User: The target is an immunity protein 35 domain-containing protein from Oxalobacteraceae: MSPINDSSALKLAEAKVRELGAACGDEFEIFGEETQEIEQGWVFFYNSADYVRTRNPLSALAGNGPLLVLRDGRIAVLSTSVSWQEAVIQVPHAETGWVA

The starting minibinder is: MSEKEEEELEIILFREDMKTGGTAGAHMTLRDLIKFVAAVIRSPLGTREVLELLLAHLKRAKKNAEENPFFSTEEFIEYIDELIKKVEEALKKA

Folding the sequences together gives this model.
């Protein structure tokens, strides 16, 4: 029940980003300075490690969505079908947004 | 196993993934996407349906880049615009 802090959220996001990169044979990295804290948690932005370091546009991921880390530690990889601002509204309510 | 067969499999997987709201294109680099667009355009599997899904993906990637300029560059958007034009041109022939 205790909410996590920003340091723990970052560690969870880094682990997830590492997992995503490994799944496609690539290396991904978080833009640490671009993290957005919102009511539900933290939005982390990431790209290929090469793009983060060199800004070579050919290395940039095309259309990746950011990660939302919820205050209970759950992670949502946000869909690219809508804006990330719209996607975050739907994530916590998808599991607990039933009408009583 | 051949390069052509690998490209065709990739096109099939893209089509099916995009129809189910997948993220297949989200982790392609722009370099990979340039190669993929070319493969779709030259392939008989690059049907109108596939070209339309690809165009929608490219337009969404452009919009996401415009909405999040701190991790996107103007040069990236120019590359995406060029790809959009190529797919639109291919759709005229489909």
């Amino acid at each position: 029940m205790s909410p996590i802090n920003d340091s723990s959220a970052l560690k969870l996001a880094e682990a997830k980003v590492r997992e995503l990169g490994a799944a496609c044979g690539d290396e991904f990295e978080i833009f640490g300075e671009e993290t957005q804290e919102i009511e539900q948690g933290w939005v982390f932005f990431y790209n290929s490690a090469d793009y983060v370091r060199t800004r070579n546009p050919l290395s940039a991921l095309a259309g990746n969505g950011p990660l939302l880390v919820l205050r209970d530690g759950r992670i949502a990889v946000l869909s690219t079908s809508v804006s990330w601002q719209e996607a975050v509204i739907q994530v916590p309510h998808a599991e607990t947004g039933w009408v009583a | 196993m051949s390069e052509k067969e690998e490209e065709e499999l990739e096109i099939i997987l893209f089509r099916e993934d995009m129809k189910t709201g997948g993220t297949a294109g989200a982790h392609m680099t722009l370099r990979d996407l340039i190669k993929f667009v070319a493969a779709v355009i030259r392939s008989p599997l690059g049907t109108r349906e596939v070209l339309e899904l690809l165009l929608a993906h490219l337009k969404r990637a452009k919009k996401n880049a415009e909405e999040n300029p701190f991790f996107s560059t103007e040069e990236f958007i120019e590359y995406i615009d060029e790809l959009i034009k190529k797919v639109e041109e291919a759709l005229k022939k489909a």

Where do they meet?

Expert: The binder lies along target residues Pro57 to Asn64, hydrogen bonding to their backbone through its Met28, Leu30 and Arg31. Binder His27 meets target Leu20, Phe28 and Tyr46, while binder Phe70 and Phe71 reach target Phe31, Phe45 and Tyr51. All structures and outcomes here come from prediction, with nothing measured in an assay. Each trial mutates the template, the best binder so far.

User: What about Leu30 to Phe with Arg60 to Phe?

Expert: Leu30 rests against target Pro57 and Leu58, while Arg60 grazes target Thr80 and Ser81. The pair is predicted to diminish binding greatly. Phe30 loses Pro57, Phe60 meets Ser81, and binder Met28 loses its backbone bond to target Ala62. The rings may disturb the fit.

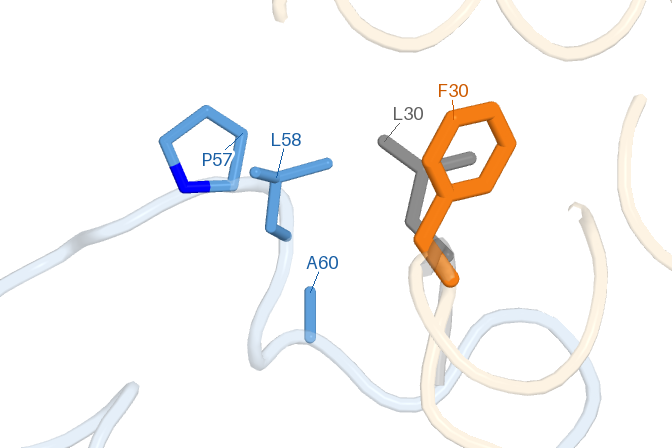
Leu30 to Phe, with the old side chain gray, the new one orange, and target Pro57, Leu58 and Ala60 blue. These views use one predicted model apiece and draw its polar contacts as dashes; the text counts only contacts that most of the models share.

User: Gly25 to Leu, Thr29 to Asn and Tyr79 to Val?

Expert: Gly25 skims target Ala62, Thr29 touches target Ser59, and Tyr79 leans on target Leu58. Predicted binding is about unchanged, so the template stays. Asn29 keeps Ser59 while Val79 loses Leu58, a loss that new hydrogen bonds elsewhere may offset.

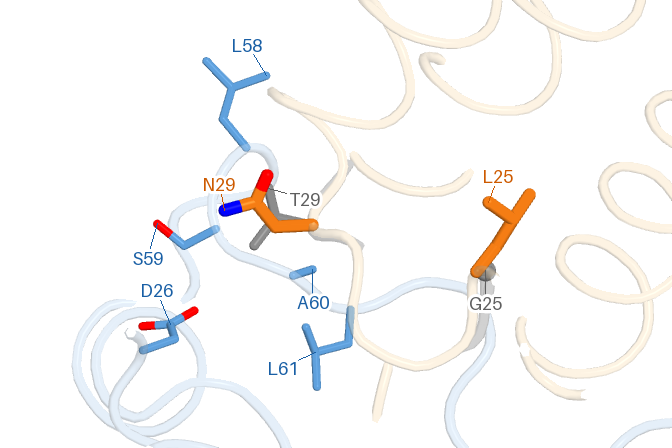
Thr29 to Asn and Gly25 to Leu near target Asp26, Ser59 and Leu61.

User: Ala26 to Ser and Phe76 to Leu?

Expert: Ala26 touches target Asn64, and Phe76 covers target Ala60 and Ala62. This is a comparable predicted binder. Ser26 bonds to the backbone of target Asn64 and Leu76 retains Ala60, suggesting that a smaller hydrophobic residue can serve at 76.

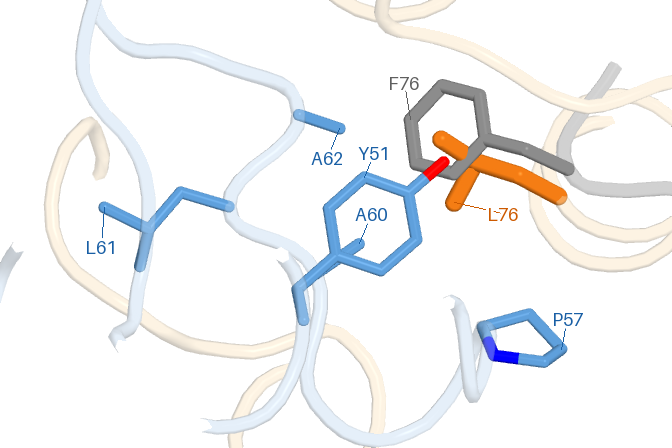
Phe76 to Leu beside target Pro57, Ala60 and Ala62.

User: Arg31 to Val and Tyr79 to Thr?

Expert: Both original residues lie against target Leu58. The variant is a poorer predicted binder. Val31 keeps its contact and backbone bond, but Thr79 falls short. Reduced cover of Leu58 may matter, as may placing beta-branched residues in helices.

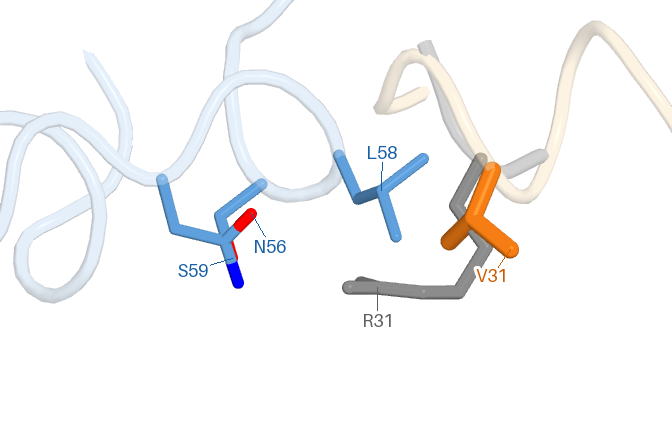
Arg31 to Val beside target Asn56, Leu58 and Ser59.

User: Ala24 to Gln, Glu67 to Tyr and Pro69 to Met?

Expert: Only Glu67 reaches the target, brushing its Ser83. These mutations are predicted to boost binding, and all enter the template. Tyr67 lies against target Val82 and Ser83, Met69 meets target Tyr51, and Gln24 makes no lasting contact. Burying more nonpolar surface plausibly helps, though no mutation is isolated.

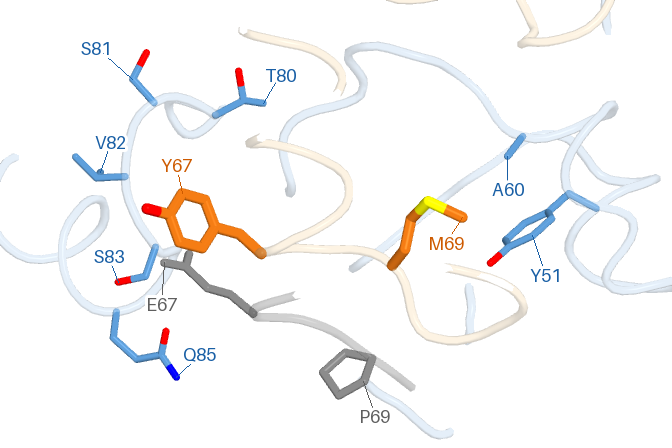
Glu67 to Tyr and Pro69 to Met with target Tyr51, Val82 and Ser83.

User: Tyr67 to Asp, Met69 to Pro and Ser72 to Trp?

Expert: Tyr67 and Met69 hold the contacts just described, while Ser72 touches target Pro57 and bonds to the backbone of target Arg55. Predicted binding stays level. Positions 67 and 69 disengage, but Trp72 hydrogen bonds to the backbone of target Leu61, which may compensate.

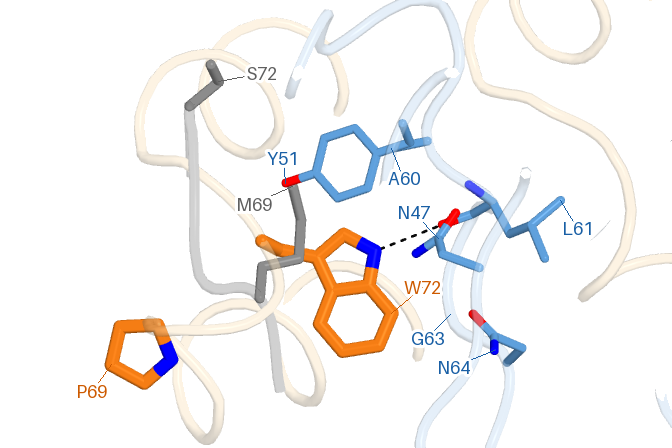
Ser72 to Trp and Met69 to Pro near target Tyr51 and Leu61, with the old binder overlaid on the new pose.

User: His27 to Phe, Arg31 to Tyr and Arg60 to Gln?

Expert: His27 hydrogen bonds to target Tyr46, Arg31 contacts target Leu58, and Arg60 grazes target Thr80. The prediction hardly moves. Phe27 loses that bond but adds target Cys24, Tyr31 keeps Leu58, and Gln60 bonds to target Thr80 and Ser81. Ring packing at 27 may matter more than the hydrogen bond.

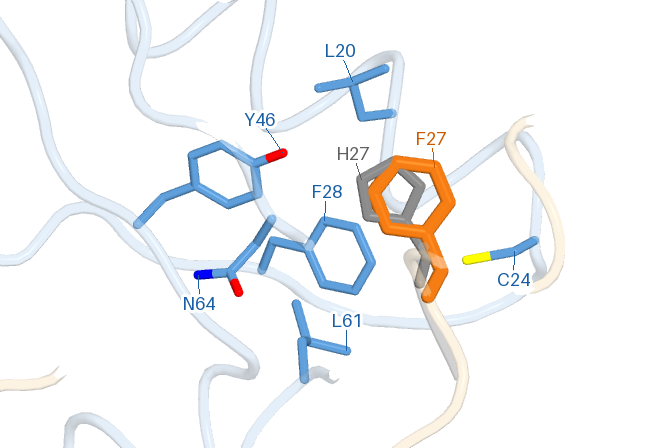
His27 to Phe among target Leu20, Cys24, Phe28 and Tyr46.

User: Leu30 to Phe with Phe71 to Asp?

Expert: Leu30 sits on target Pro57 and Leu58, and Phe71 on target Phe31, Tyr51 and Arg55. The result is a far poorer predicted binder. Phe30 loses Pro57, and Asp71 gives up packing with both aromatic rings. A carboxylate probably suits that patch badly, though Phe30 may share the cost.

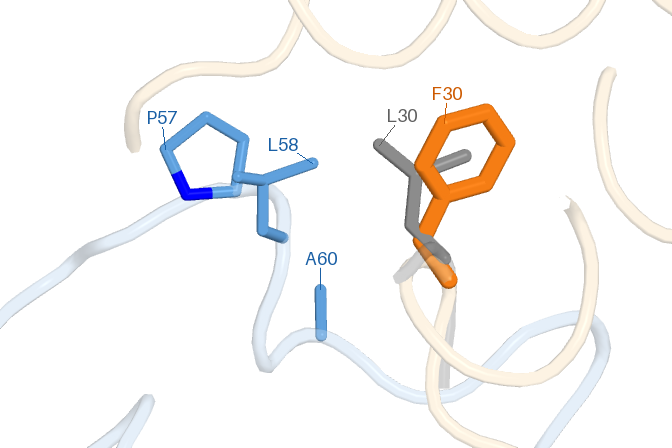
Leu30 to Phe beside target Pro57, Leu58 and Ala60.

User: His27 to Tyr, Tyr67 to Asp and Ser72 to Trp?

Expert: His27 nestles among target Leu20, Phe28 and Tyr46; Tyr67 covers target Val82 and Ser83; Ser72 meets target Arg55 and Pro57. Together they are predicted to diminish binding. Tyr27 keeps its partners and Trp72 finds new ones, but Asp67 disengages and binder Asn64 loses contacts. The helix carrying those two may sit less snugly.

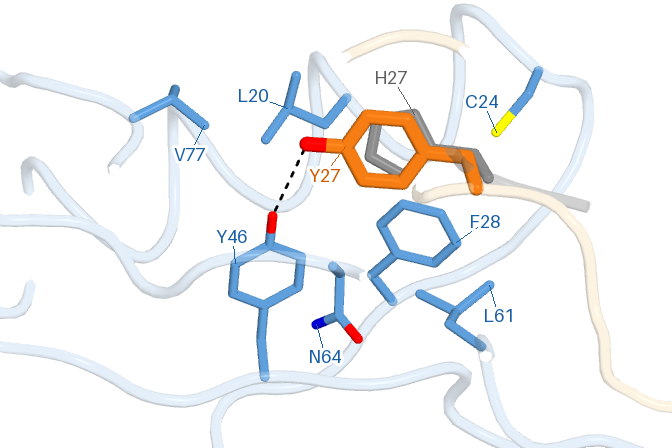
His27 to Tyr among target Leu20, Phe28, Tyr46 and Asn64.

User: Tyr67 to Asp, Met69 to Pro and Phe70 to Asn?

Expert: Tyr67 touches target Val82 and Ser83, Met69 target Tyr51, and Phe70 target Phe31, Glu34 and Phe45. This makes a poorer predicted binder. All three replacements have faint contact at most. The first two were tolerated alongside Trp72, so the difference may reflect losing the Phe70 ring, lacking that tryptophan, or both.

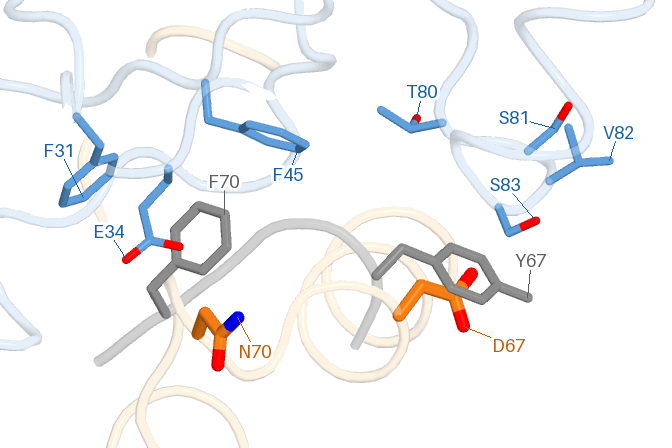
Phe70 to Asn and Tyr67 to Asp with target Phe31, Phe45 and Val82.

User: Phe71 to Gly and Ser72 to Lys?

Expert: Between them, these residues contact target Phe31, Tyr51, Arg55 and Pro57. Modelled binding is much the same. Both replacements only skim the target, but binder Asn64, Asn68 and Met69 form new hydrogen bonds. Glycine may let the loop adjust in a way aspartate cannot.

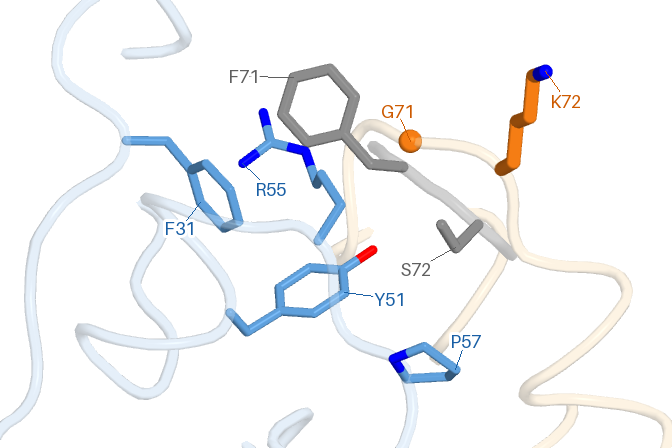
Phe71 to Gly and Ser72 to Lys near target Phe31, Tyr51, Arg55 and Pro57.

User: Leu30 to Tyr, Tyr67 to Phe and Met69 to Tyr?

Expert: Their target partners include Pro57 and Leu58 for Leu30, Val82 and Ser83 for Tyr67, and Tyr51 for Met69. Predicted binding diminishes sharply. Tyr30 loses Pro57, Phe67 keeps both partners, and Tyr69 shifts to target Ala60 and Leu61. A ring at 30 is again a suspect, with Tyr69 possibly contributing.

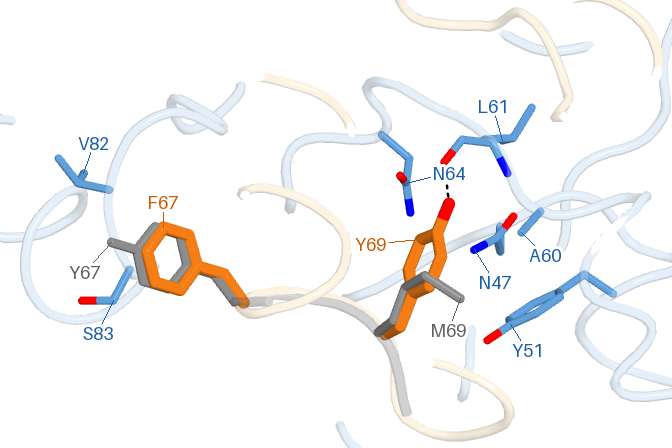
Tyr67 to Phe and Met69 to Tyr with target Tyr51, Leu61 and Val82.

User: Ala26 to Ser and Leu30 to Met?

Expert: Ala26 now bonds to the backbone of target Gly63, and Leu30 touches target Pro57 and Leu58. There is little predicted change. Ser26 touches Gly63 without that bond, while Met30 makes backbone bonds with target Leu58 and Ala60. It too loses Pro57, so the aromatic variants may suffer from rigid bulk more than from that loss.

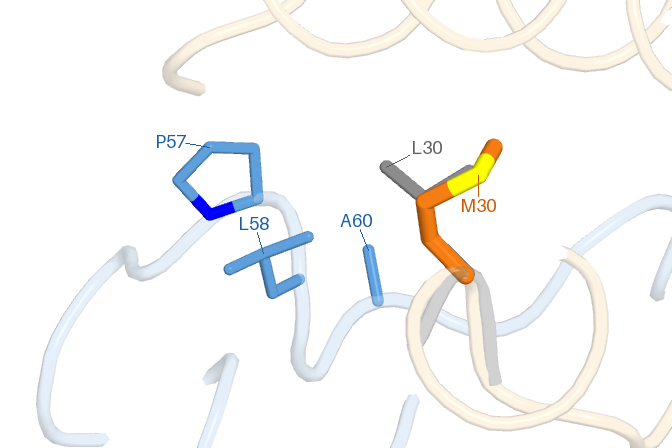
Leu30 to Met beside target Pro57, Leu58 and Ala60.

User: Ala26 to Ser and Leu33 to Val?

Expert: Ala26 lies against target Gly63, and Leu33 just reaches target Ala62. The variant is a similar predicted binder. Ser26 hydrogen bonds to the Gly63 backbone and Val33 stays peripheral, so both modest changes seem to fit.

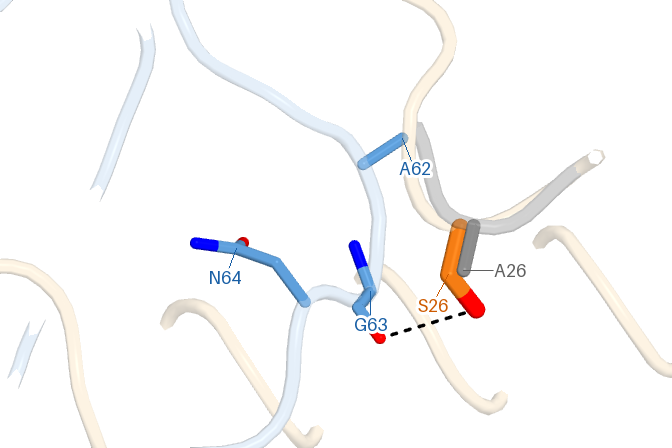
Ala26 to Ser beside target Ala62, Gly63 and Asn64.

User: Thr29 to Ala and Glu75 to Ser?

Expert: Thr29 contacts target Ser59, and Glu75 target Pro57. The pair is predicted to diminish binding severely. The binder cannot be placed reliably, so contacts offer no explanation. One possibility is that Thr29 caps the following helix, as the tolerated asparagine could and alanine cannot.

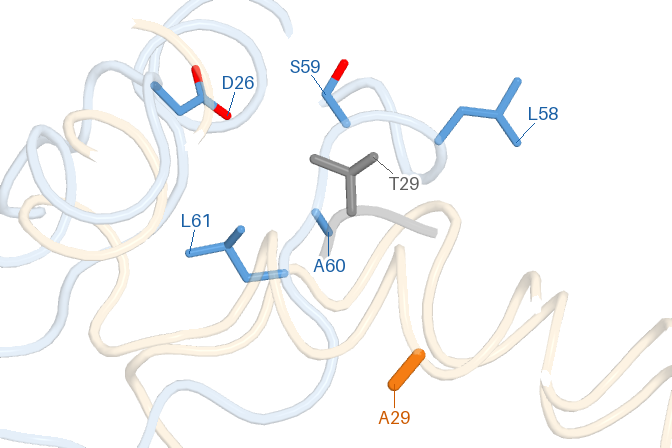
Thr29 to Ala near target Asp26 and Ser59, with the variant overlaid on the template's pose.

User: Leu30 to Phe with Tyr67 to Phe?

Expert: Leu30 meets target Pro57 and Leu58, and Tyr67 target Val82 and Ser83. A poorer predicted binder results. Phe67 preserves its contacts, while Phe30 cedes Pro57 to binder Phe76 and Tyr79. That points toward the ring at 30 without isolating it.

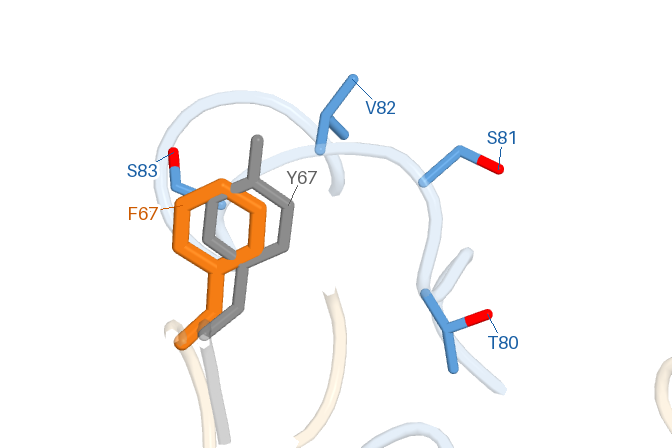
Tyr67 to Phe beside target Val82 and Ser83.

User: Leu30 to Arg, Asn68 to Pro and Phe70 to Trp?

Expert: Leu30 adjoins target Pro57 and Leu58, Asn68 target Phe45 and Pro66, and Phe70 target Phe31, Glu34 and Phe45. This is a much poorer predicted binder, with no trustworthy arrangement of the complex. Charge at a nonpolar contact, proline in a helix and a larger ring could each be responsible.

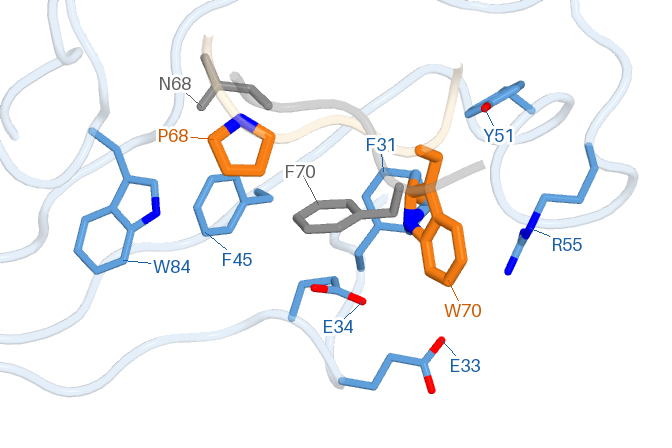
Phe70 to Trp and Asn68 to Pro near target Phe31, Glu34 and Phe45.

User: Leu30 to Asp, Leu33 to Val and His57 to Ile?

Expert: Leu30 covers target Pro57 and Leu58, while the other two brush target Ala62. Computed binding diminishes steeply, and the binder's placement is uncertain. Val33 was tolerated before, so burying a charge at 30 is a likelier cause, although Ile57 cannot be excluded.

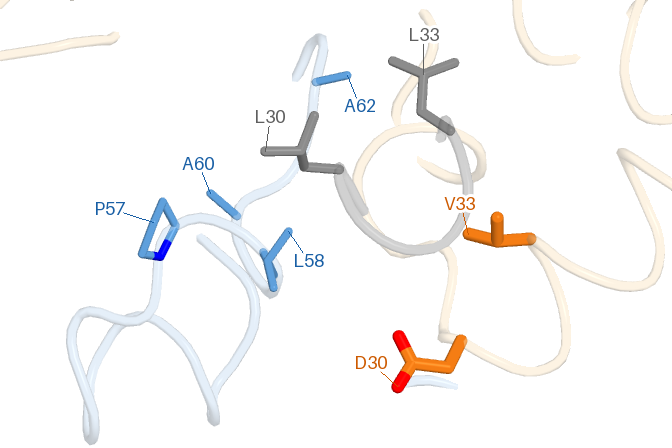
Leu30 to Asp and Leu33 to Val near target Leu58 and Ala62, with the variant overlaid on the template's pose.

User: Ile12 to Glu and Thr23 to Glu?

Expert: Neither original residue touches the target consistently. The mutations are predicted to boost binding, and both join the template. Glu23 lies against target Trp98, which also meets binder Ala26 and His27, while Glu12 stays out of contact. Drawing in the target's tail may enlarge the interface, though the two effects cannot be separated.

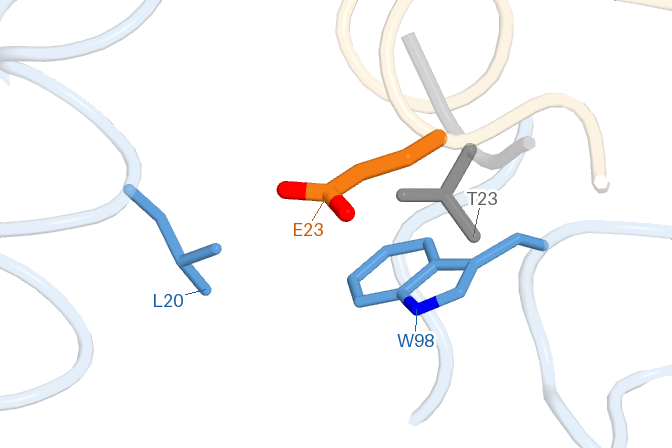
Thr23 to Glu with target Leu20 and Trp98.

User: Which design is best overall?

Expert: That latest template is a far better predicted binder than the start, with a confidently modelled interface. It carries Ile12 to Glu, Thr23 to Glu, Ala24 to Gln, Glu67 to Tyr and Pro69 to Met: MSEKEEEELEIELFREDMKTGGEQGAHMTLRDLIKFVAAVIRSPLGTREVLELLLAHLKRAKKNAEYNMFFSTEEFIEYIDELIKKVEEALKKA

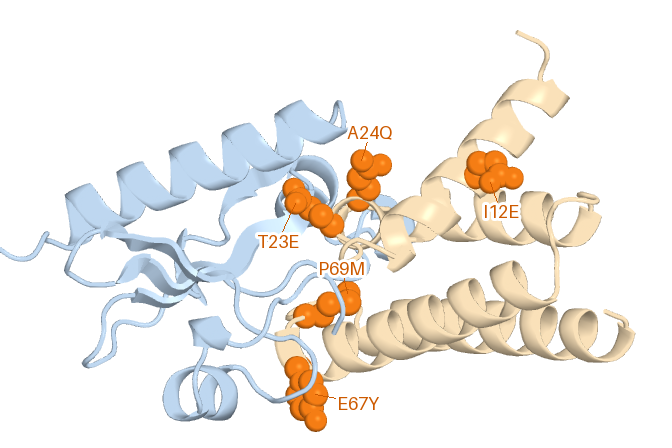
The final complex, with the target pale blue, the binder pale orange and the mutated side chains as orange spheres.

User: What does this target want from a binder?

Expert: The predictions favor backbone pairing of binder positions 28, 30 and 31 with target Ala62, Ala60 and Leu58. Position 30 suits leucine or methionine, and 29 a small polar residue such as threonine or asparagine. A ring at 27, histidine or phenylalanine, fits against target Leu20, Phe28 and Tyr46.

Around that center, they favor broad packing: binder Phe70 on target Phe31 and Phe45, Tyr67 on target Val82 and Ser83, Met69 on target Tyr51, Tyr79 on target Leu58, and Glu23 on target Trp98.

They disfavor every variant with an aromatic or charged residue at 30, as well as the combinations containing Asp71, Asn70, Pro68, Ala29 with Ser75, Val31 with Thr79, or Tyr27 with Asp67 and Trp72. Because the mutations always come in groups, each preference for a single position remains an inference.